Researcher: The target is a rhodanese domain-containing protein from a Candidatus Kaiserbacteria bacterium, possibly just one domain of it. The binder is a nanobody, numbered sequentially along its chain, as is the target.

Target sequence: MFGFSLSPKEVSVKEAFEKIGADGHILLDVRTPGEVREVCVAGSKNISLELLENALEDLRGYTSIHVLCRSGSRSAYATQILHSNGITQAKNVAGGMIAWQQESLPTTRG

Starting nanobody: QVQLQESGGGLVQAGGSLRLSCAVSGSSIRDLAMGWYRQAPGKQREFVASISSGGSTYYRDSVKGRFTISRDNAKNTVYLQMNSLKPEDTAVYYCNAAGFLDGDSFRIERYWGQGTQVTVSS

Folding the sequences together gives this model.
């Protein structure tokens, strides 16, 4: 199946993995808590999509935000919400957890 | 059908406390995000507190340290403990549940209660 990189407002899963733990950076997982319990990325923070707007003030202090979901779709939408609220440094992780696992990057249980 | 019923509102003096309850029927809250919103006359409904299905909590800045949201999945109930109440907390408080319309969609469905009045007198 063909995939497209939509903009410079995206990062690859490899870029997202390499940035984990950087000062001022958060890897934001917008999947449900149930999805995170089954498989997630160590060092990520889960704020499910339906609660994202309730957590905006918690996010404003980060200078770098990578937004992750299962396929990239929910996180692209989440990134638009963040941008509309002045958090323009947020970038979507292209391909989400699917791409993460295809690249054999580390996972854990949440 | 998912139904939310708030209780515990009333009249209280400034500095006092109230505990709001929201009993949910028609679905388990185990996989739902739950929250409290409030609306004063002539104002837009505003976020107060929310709790994810996994237990993570979020608060409006003006209530942090005074209000505590909690959930009891076994009783299918969410609570808002409100301490150090101020006249500006006067509002109708609404319970909210949020979930997804189906497993393959990211469309969020929200359910609302009818509200319970909280009045804080000076």
């Amino acid at each position: 199946m063909f995939g497209f990189s939509l903009s410079p407002k995206e990062v690859s899963v490899k870029e997202a993995f390499e940035k984990i733990g950087a000062d001022g950076h958060i890897l934001l997982d917008v999947r449900t808590p149930g999805e995170v319990r089954e498989v997630c990325v160590a060092g990520s923070k889960n704020i499910s999509l339906e609660l994202l707007e309730n957590a905006l003030e918690d996010l404003r202090g980060y200078t770098s935000i990578h937004v992750l979901c299962r396929s990239g779709s929910r996180s692209a939408y989440a990134t638009q919400i963040l941008h509309s609220n002045g958090i323009t440094q947020a970038k979507n992780v292209a391909g989400g957890m699917i791409a993460w696992q295809q690249e054999s990057l580390p996972t854990t249980r949440g | 059908q998912v139904q939310l019923q708030e209780s515990g509102g009333g009249l209280v003096q400034a500095g006092g406390s109230l505990r709001l309850s929201c009993a949910v029927s028609g679905s388990s809250i185990r996989d739902l995000a739950m929250g409290w919103y409030r609306q004063a006359p002539g104002k837009q409904r505003e976020f107060v507190a929310s709790i994810s299905s996994g237990g993570s909590t979020y608060y409006r800045d003006s209530v942090k340290g005074r209000f505590t949201i909690s959930r009891d999945n076994a009783k299918n109930t969410v609570y808002l403990q409100m301490n150090s109440l101020k006249p500006e907390d006067t509002a109708v408080y609404y319970c909210n549940a949020a979930g997804f319309l189906d497993g393959d969609s990211f469309r969020i469905e929200r359910y609302w209660g009818q509200g319970t009045q909280v009045t804080v007198s000076s």

What does the site look like?

Modeller: It is mostly helical, centered on target residues L49 to A55 and flanked by T32, P33, I47, D58, S73, R74 and Y77. The structures and outcomes here all come from calculation, with nothing measured.

Researcher: How does the starting design sit there?

Modeller: The binder's A33 rests against target E50 and L51, while its Y58 covers I47, L51, N54 and A55. Binder S50 hydrogen bonds to target N54, and binder K64 pairs with target D58. From CDR3, A98, F100 and I108 surround target E50, F106 lies against target S73 and R74, and R110 hydrogen bonds to E50's backbone.

Researcher: What happens with G54->D + D104->Y?

Modeller: The pair is computed to be strongly unfavorable. Binder G54, in CDR2, only grazes target P33 and R37, and D104, in CDR3, has no lasting contact. Aspartate might seem a good partner for that arginine, but the variant has no reliable placement, and either mutation could be responsible.

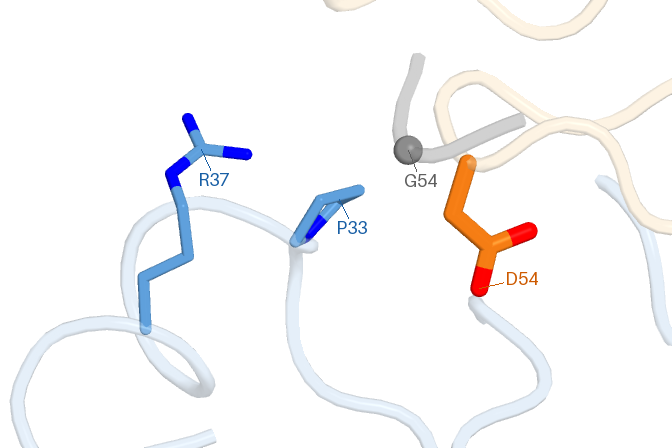
G54->D near target P33 and R37, with the old side chain in gray, the new one in orange and target residues in blue. Here and below, any dashes link polar atoms that lie close in one sampled model; the text goes by what most predictions agree on, which may be fewer bonds.

Researcher: And G54->W alone?

Modeller: This too is computed to be very unfavorable. The light touch on target P33 and R37 gives way to an uncertain complex. Glycine takes little room and allows unusual backbone angles, so CDR2 may need either property here.

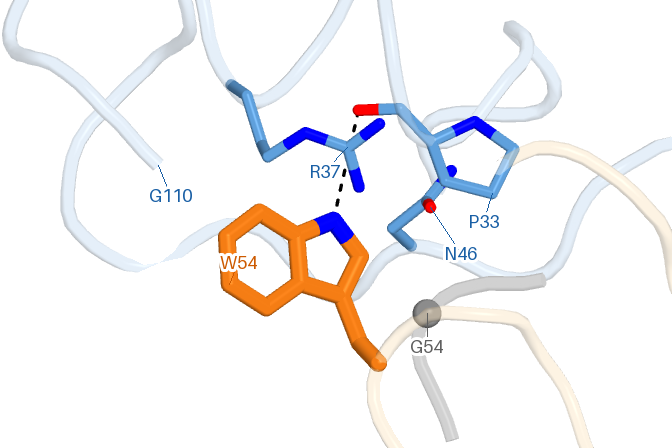
G54->W with target P33, R37 and N46.

Researcher: How does G54->E + Y58->V compare with the starting design?

Modeller: It is computed to be far less favorable, and its docking is unclear. It replaces the same glycine and also removes the CDR2 ring covering target I47, L51, N54 and A55. Valine probably cannot span that patch, though the glycine change might explain the loss alone.

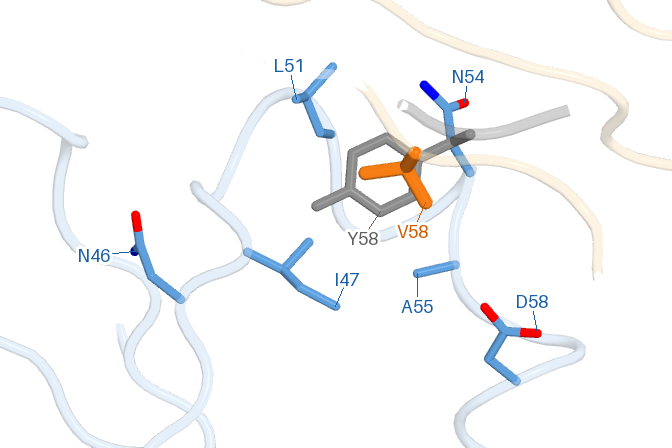
Y58->V with target I47, L51, N54 and A55.

Researcher: What about S52->R + Y58->H?

Modeller: Together they are computed to be highly unfavorable, leaving no dependable binding mode. Binder S52, in CDR2, brushes target P33 and L51, nonpolar neighbors that offer arginine no countercharge. Histidine keeps a ring at binder position 58, but a smaller, more polar one. Their effects cannot be separated.

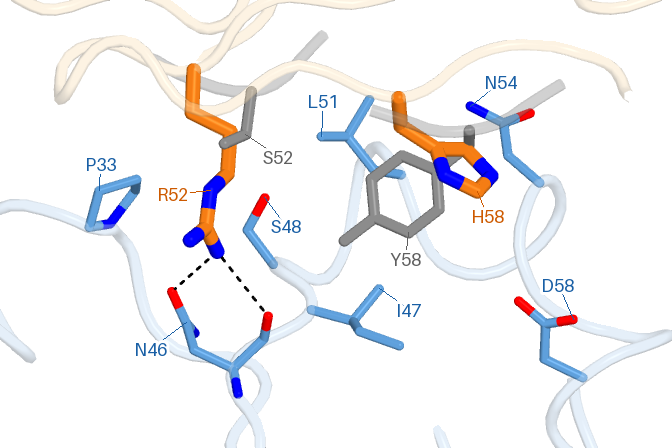
S52->R + Y58->H with target P33, I47, L51 and N54.

Researcher: Suppose the only mutation is S52->V.

Modeller: That is computed to be unfavorable by a wide margin. Valine looks chemically suited to target P33 and L51, yet the nanobody no longer settles convincingly. Serine's faint contacts don't explain this; its small size or hydroxyl may matter to the loop.

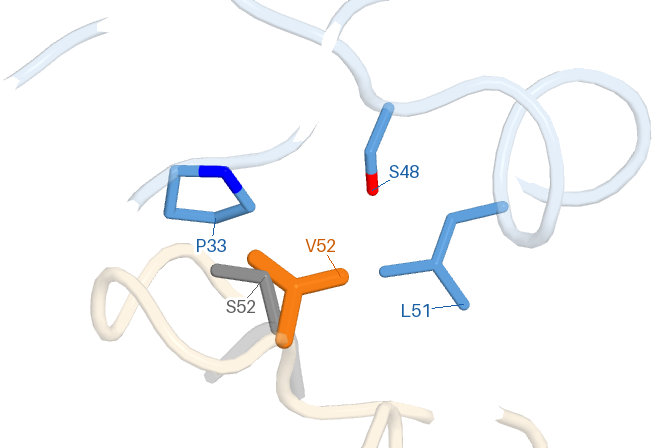
S52->V laid onto the earlier design's pose, with target P33, S48 and L51.

Researcher: What does S50->L + S52->R do?

Modeller: The combination is computed to be sharply unfavorable, with no trustworthy arrangement of the chains. Leucine cannot make the hydrogen bond that binder S50, in CDR2, makes to target N54. Arginine again replaces the small serine beside target P33 and L51, so the missing bond need not be the cause.

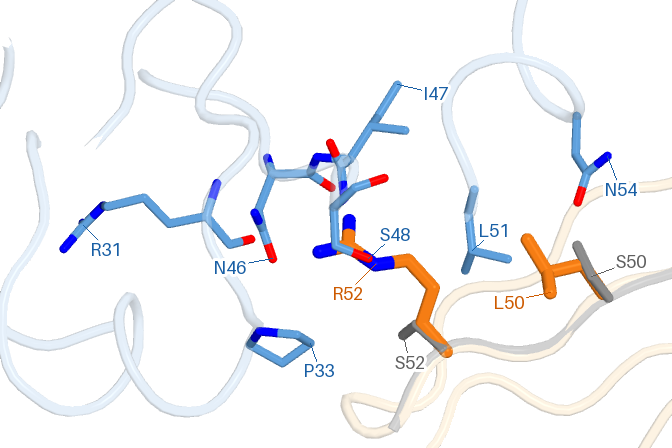
S50->L + S52->R laid onto the earlier design's pose, with target P33, L51 and N54.

Researcher: How does A33->K fare?

Modeller: It is computed to be very unfavorable. This CDR1 alanine sits against target E50 and L51. Lysine could in principle pair with the glutamate, but no clear complex emerges, which suggests too little room for a long side chain.

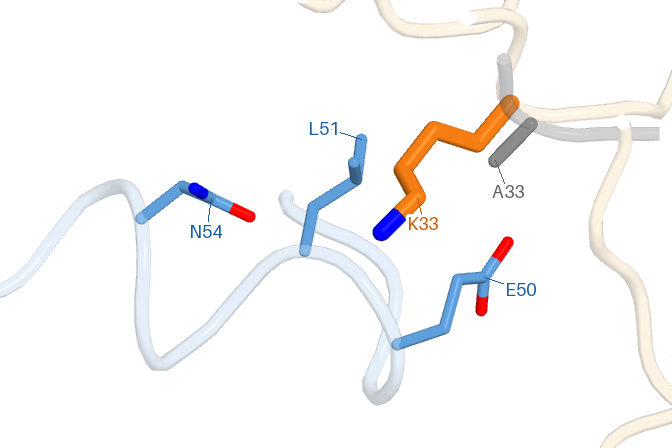
A33->K with target E50, L51 and N54.

Researcher: And F106->H + I108->L, in CDR3?

Modeller: These are computed to be heavily unfavorable. Binder F106 lies against target S73 and R74, and binder I108 against target L49 and E50. Histidine adds polarity and leucine moves a branch point. Both look mild, yet together they leave the binder's position unresolved.

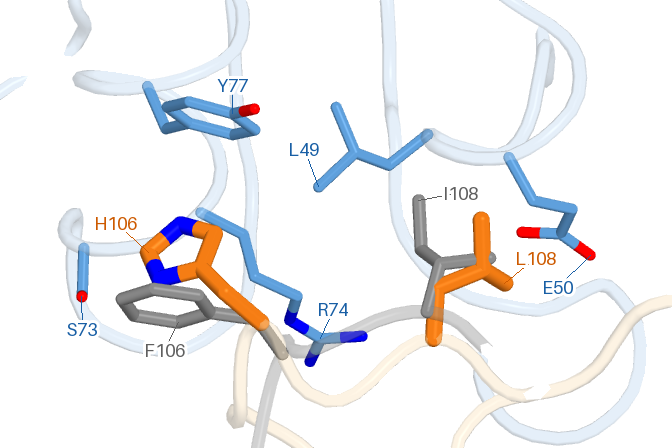
F106->H + I108->L with target L49, E50, S73, R74 and Y77.

Researcher: What about I108->K by itself?

Modeller: The change is computed to be strongly unfavorable, and the docking becomes uncertain. Isoleucine gives target L49 and E50 a compact nonpolar surface. Flexible, charged lysine may replace it poorly, even with a glutamate nearby.

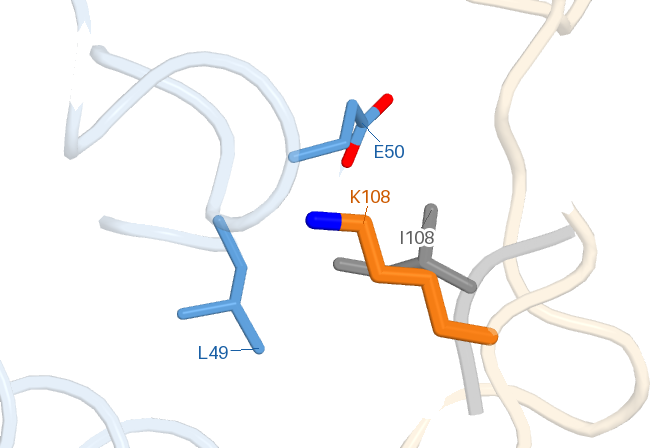
I108->K with target L49 and E50.

Researcher: How does F106->D + R110->K come out?

Modeller: It is computed to be far less favorable than the starting design. Aspartate removes the ring from target S73 and R74, while lysine keeps the charge but loses the guanidinium of the residue that bonds to target E50's backbone. With no credible placement, nothing supports a new salt bridge to R74.

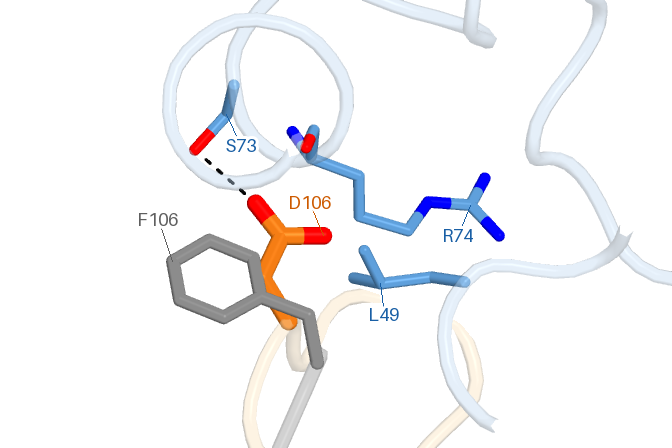
F106->D with target L49, S73 and R74.

Researcher: And S53->T + F106->T?

Modeller: This variant is computed to be very unfavorable and has no well-defined fit. Binder S53, in CDR2, only skims target P33, whereas binder F106 has real contact with target S73 and R74. Losing the ring seems the likelier cause, but that is an inference.

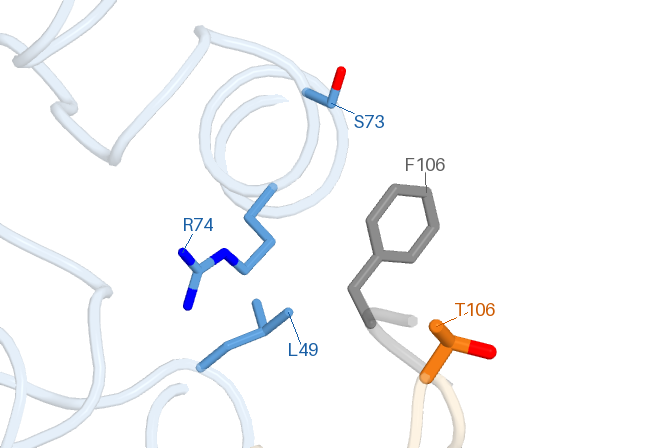
F106->T laid onto the earlier design's pose, with target L49, S73 and R74.

Researcher: What does F106->D + I108->V give?

Modeller: A result computed to be deeply unfavorable, again without a reliable complex. Both side chains shrink, plausibly thinning CDR3's cover over target L49, E50, S73 and R74. Neither mutation is isolated, so the starting design stays the current lead without a clear culprit.

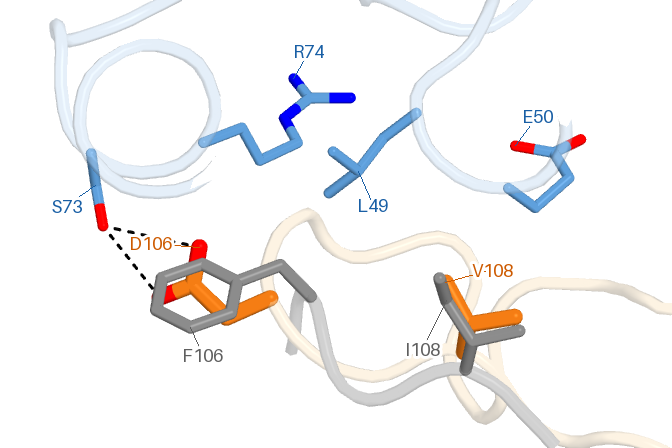
F106->D + I108->V with target L49, E50, S73 and R74.

Researcher: What about G55->F + A98->R?

Modeller: The pair is computed to be favorable and becomes the current lead. In CDR3, A98 merely rested against target E50. R98 keeps that contact, hydrogen bonds to E50's backbone and to target N54, and forms a salt bridge with target E53. Binder R110 trades its backbone bond for a salt bridge to E53, and framework Y37 gains a hydrogen bond to the same glutamate. Binder position 55, in CDR2, has no steady contact before or after. The contacts point toward arginine complementing an acidic patch, but no variant separates the mutations, and both carry forward.

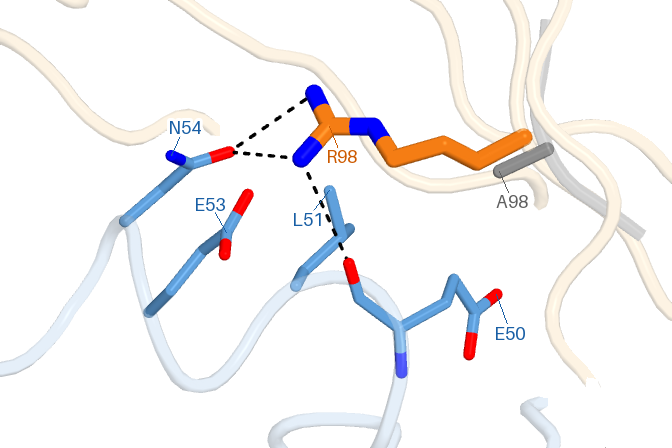
A98->R with target E50, L51, E53 and N54.

Researcher: On that background, what does A33->I do?

Modeller: It is computed to be strongly unfavorable. Alanine's fit against target E50 and L51 is replaced by an ill-defined complex. Isoleucine is uncharged, so taken with the lysine result, this suggests that bulk is the problem.

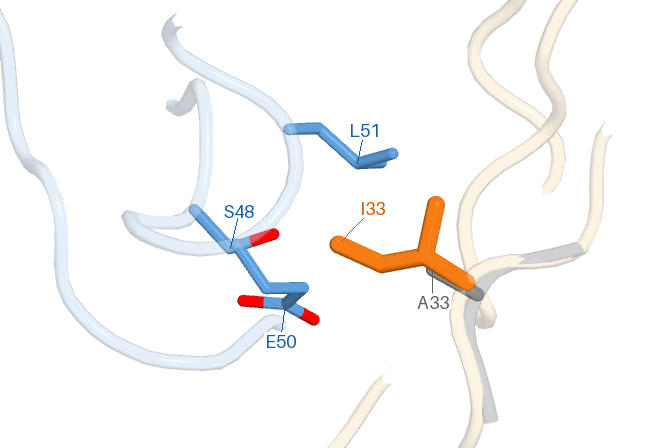
A33->I laid onto the earlier design's pose, with target S48, E50 and L51.

Researcher: And G103->L?

Modeller: This mutation is computed to be favorable, and it joins the current lead. The CDR3 glycine had no lasting contact, while leucine lies against target R74, presumably along the nonpolar part of its side chain. Neighbors shift too: binder F106 moves from target S73 and R74 to Y77, and binder L101 gains target L49 and Y77. Binder R98 loses its packing against target E50 but keeps its polar bonds. The benefit may come from the whole loop resettling.

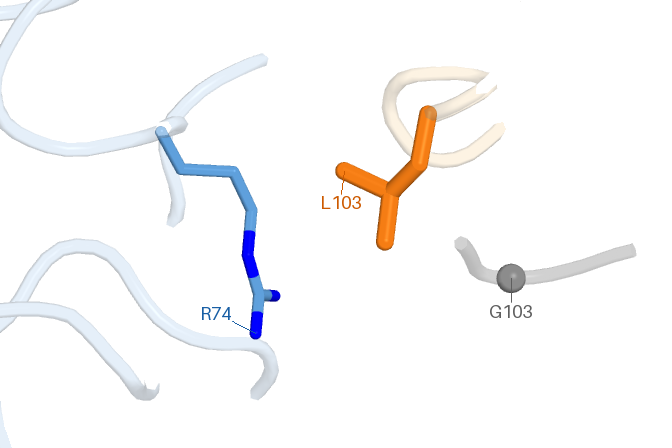
G103->L beside target R74, with the old binder laid onto the new pose.

Researcher: What happens when G99->K is added?

Modeller: Against the current lead, it is computed to be unfavorable. This CDR3 glycine grazes target E50, but lysine finds no steady partner. Binder L101 loses target L49 and Y77, and binder Y37 loses its bond to target E53. Binder F100 gains target L49, and F106 regains S73 and R74, apparently without compensating. Glycine may permit the better loop shape, and it stays.

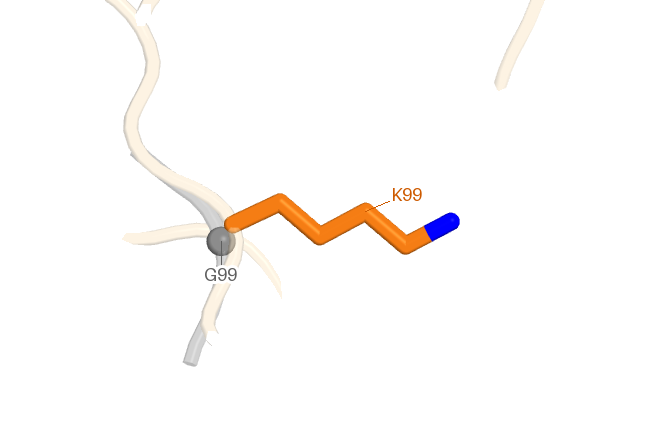
G99->K, with no target residue close enough to be drawn.

Researcher: How about A33->Y?

Modeller: It is computed to be very unfavorable. In the current lead the alanine contacts only target L51, and with tyrosine the binder has no convincing placement. Charged, aliphatic and aromatic replacements all fare badly, consistent with a tight space.

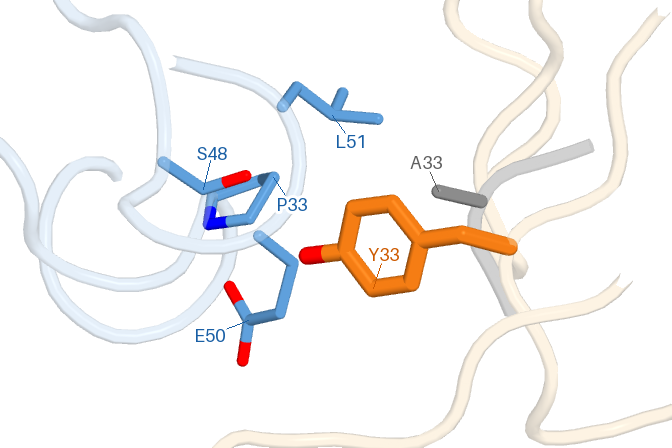
A33->Y with target P33, S48, E50 and L51.

Researcher: Which design is best overall?

Modeller: The one carrying G55->F + A98->R + G103->L. It is computed to be far more favorable than the start, and its interface is predicted with confidence.

Final nanobody: QVQLQESGGGLVQAGGSLRLSCAVSGSSIRDLAMGWYRQAPGKQREFVASISSGFSTYYRDSVKGRFTISRDNAKNTVYLQMNSLKPEDTAVYYCNARGFLDLDSFRIERYWGQGTQVTVSS

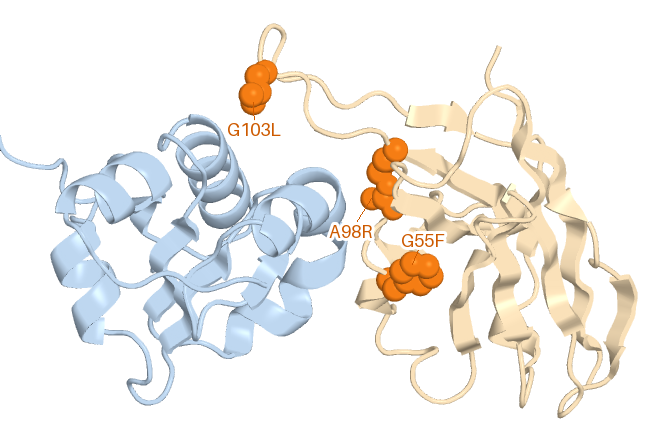
The whole final complex, with the target pale blue, the binder pale orange and side chains that differ from the start as orange spheres.

Researcher: So what does this target want from a binder?

Modeller: The predictions favor a polar center with nonpolar cover around it. Binder R98 and R110 supply positive charge to target E53, while binder Y37, S50 and R98 hydrogen bond to target N54, and binder K64 pairs with target D58. Around these, the binder's aromatic F47 meets target N54 and its Y58 covers I47, L51 and A55. CDR3 contributes hydrophobic side chains: F100 on target T32 and E50, L101 on L49 and Y77, L103 on R74, F106 on Y77 and I108 on E50.

The predictions also favor keeping binder A33, S52, G54 and G99 small. They disfavor lysine at binder positions 33, 99 and 108, although each lies near target E50, so a nearby opposite charge is not enough. Replacing the rings of binder Y58 or F106 with smaller or more polar groups also looks risky, though that evidence comes only from combined mutations.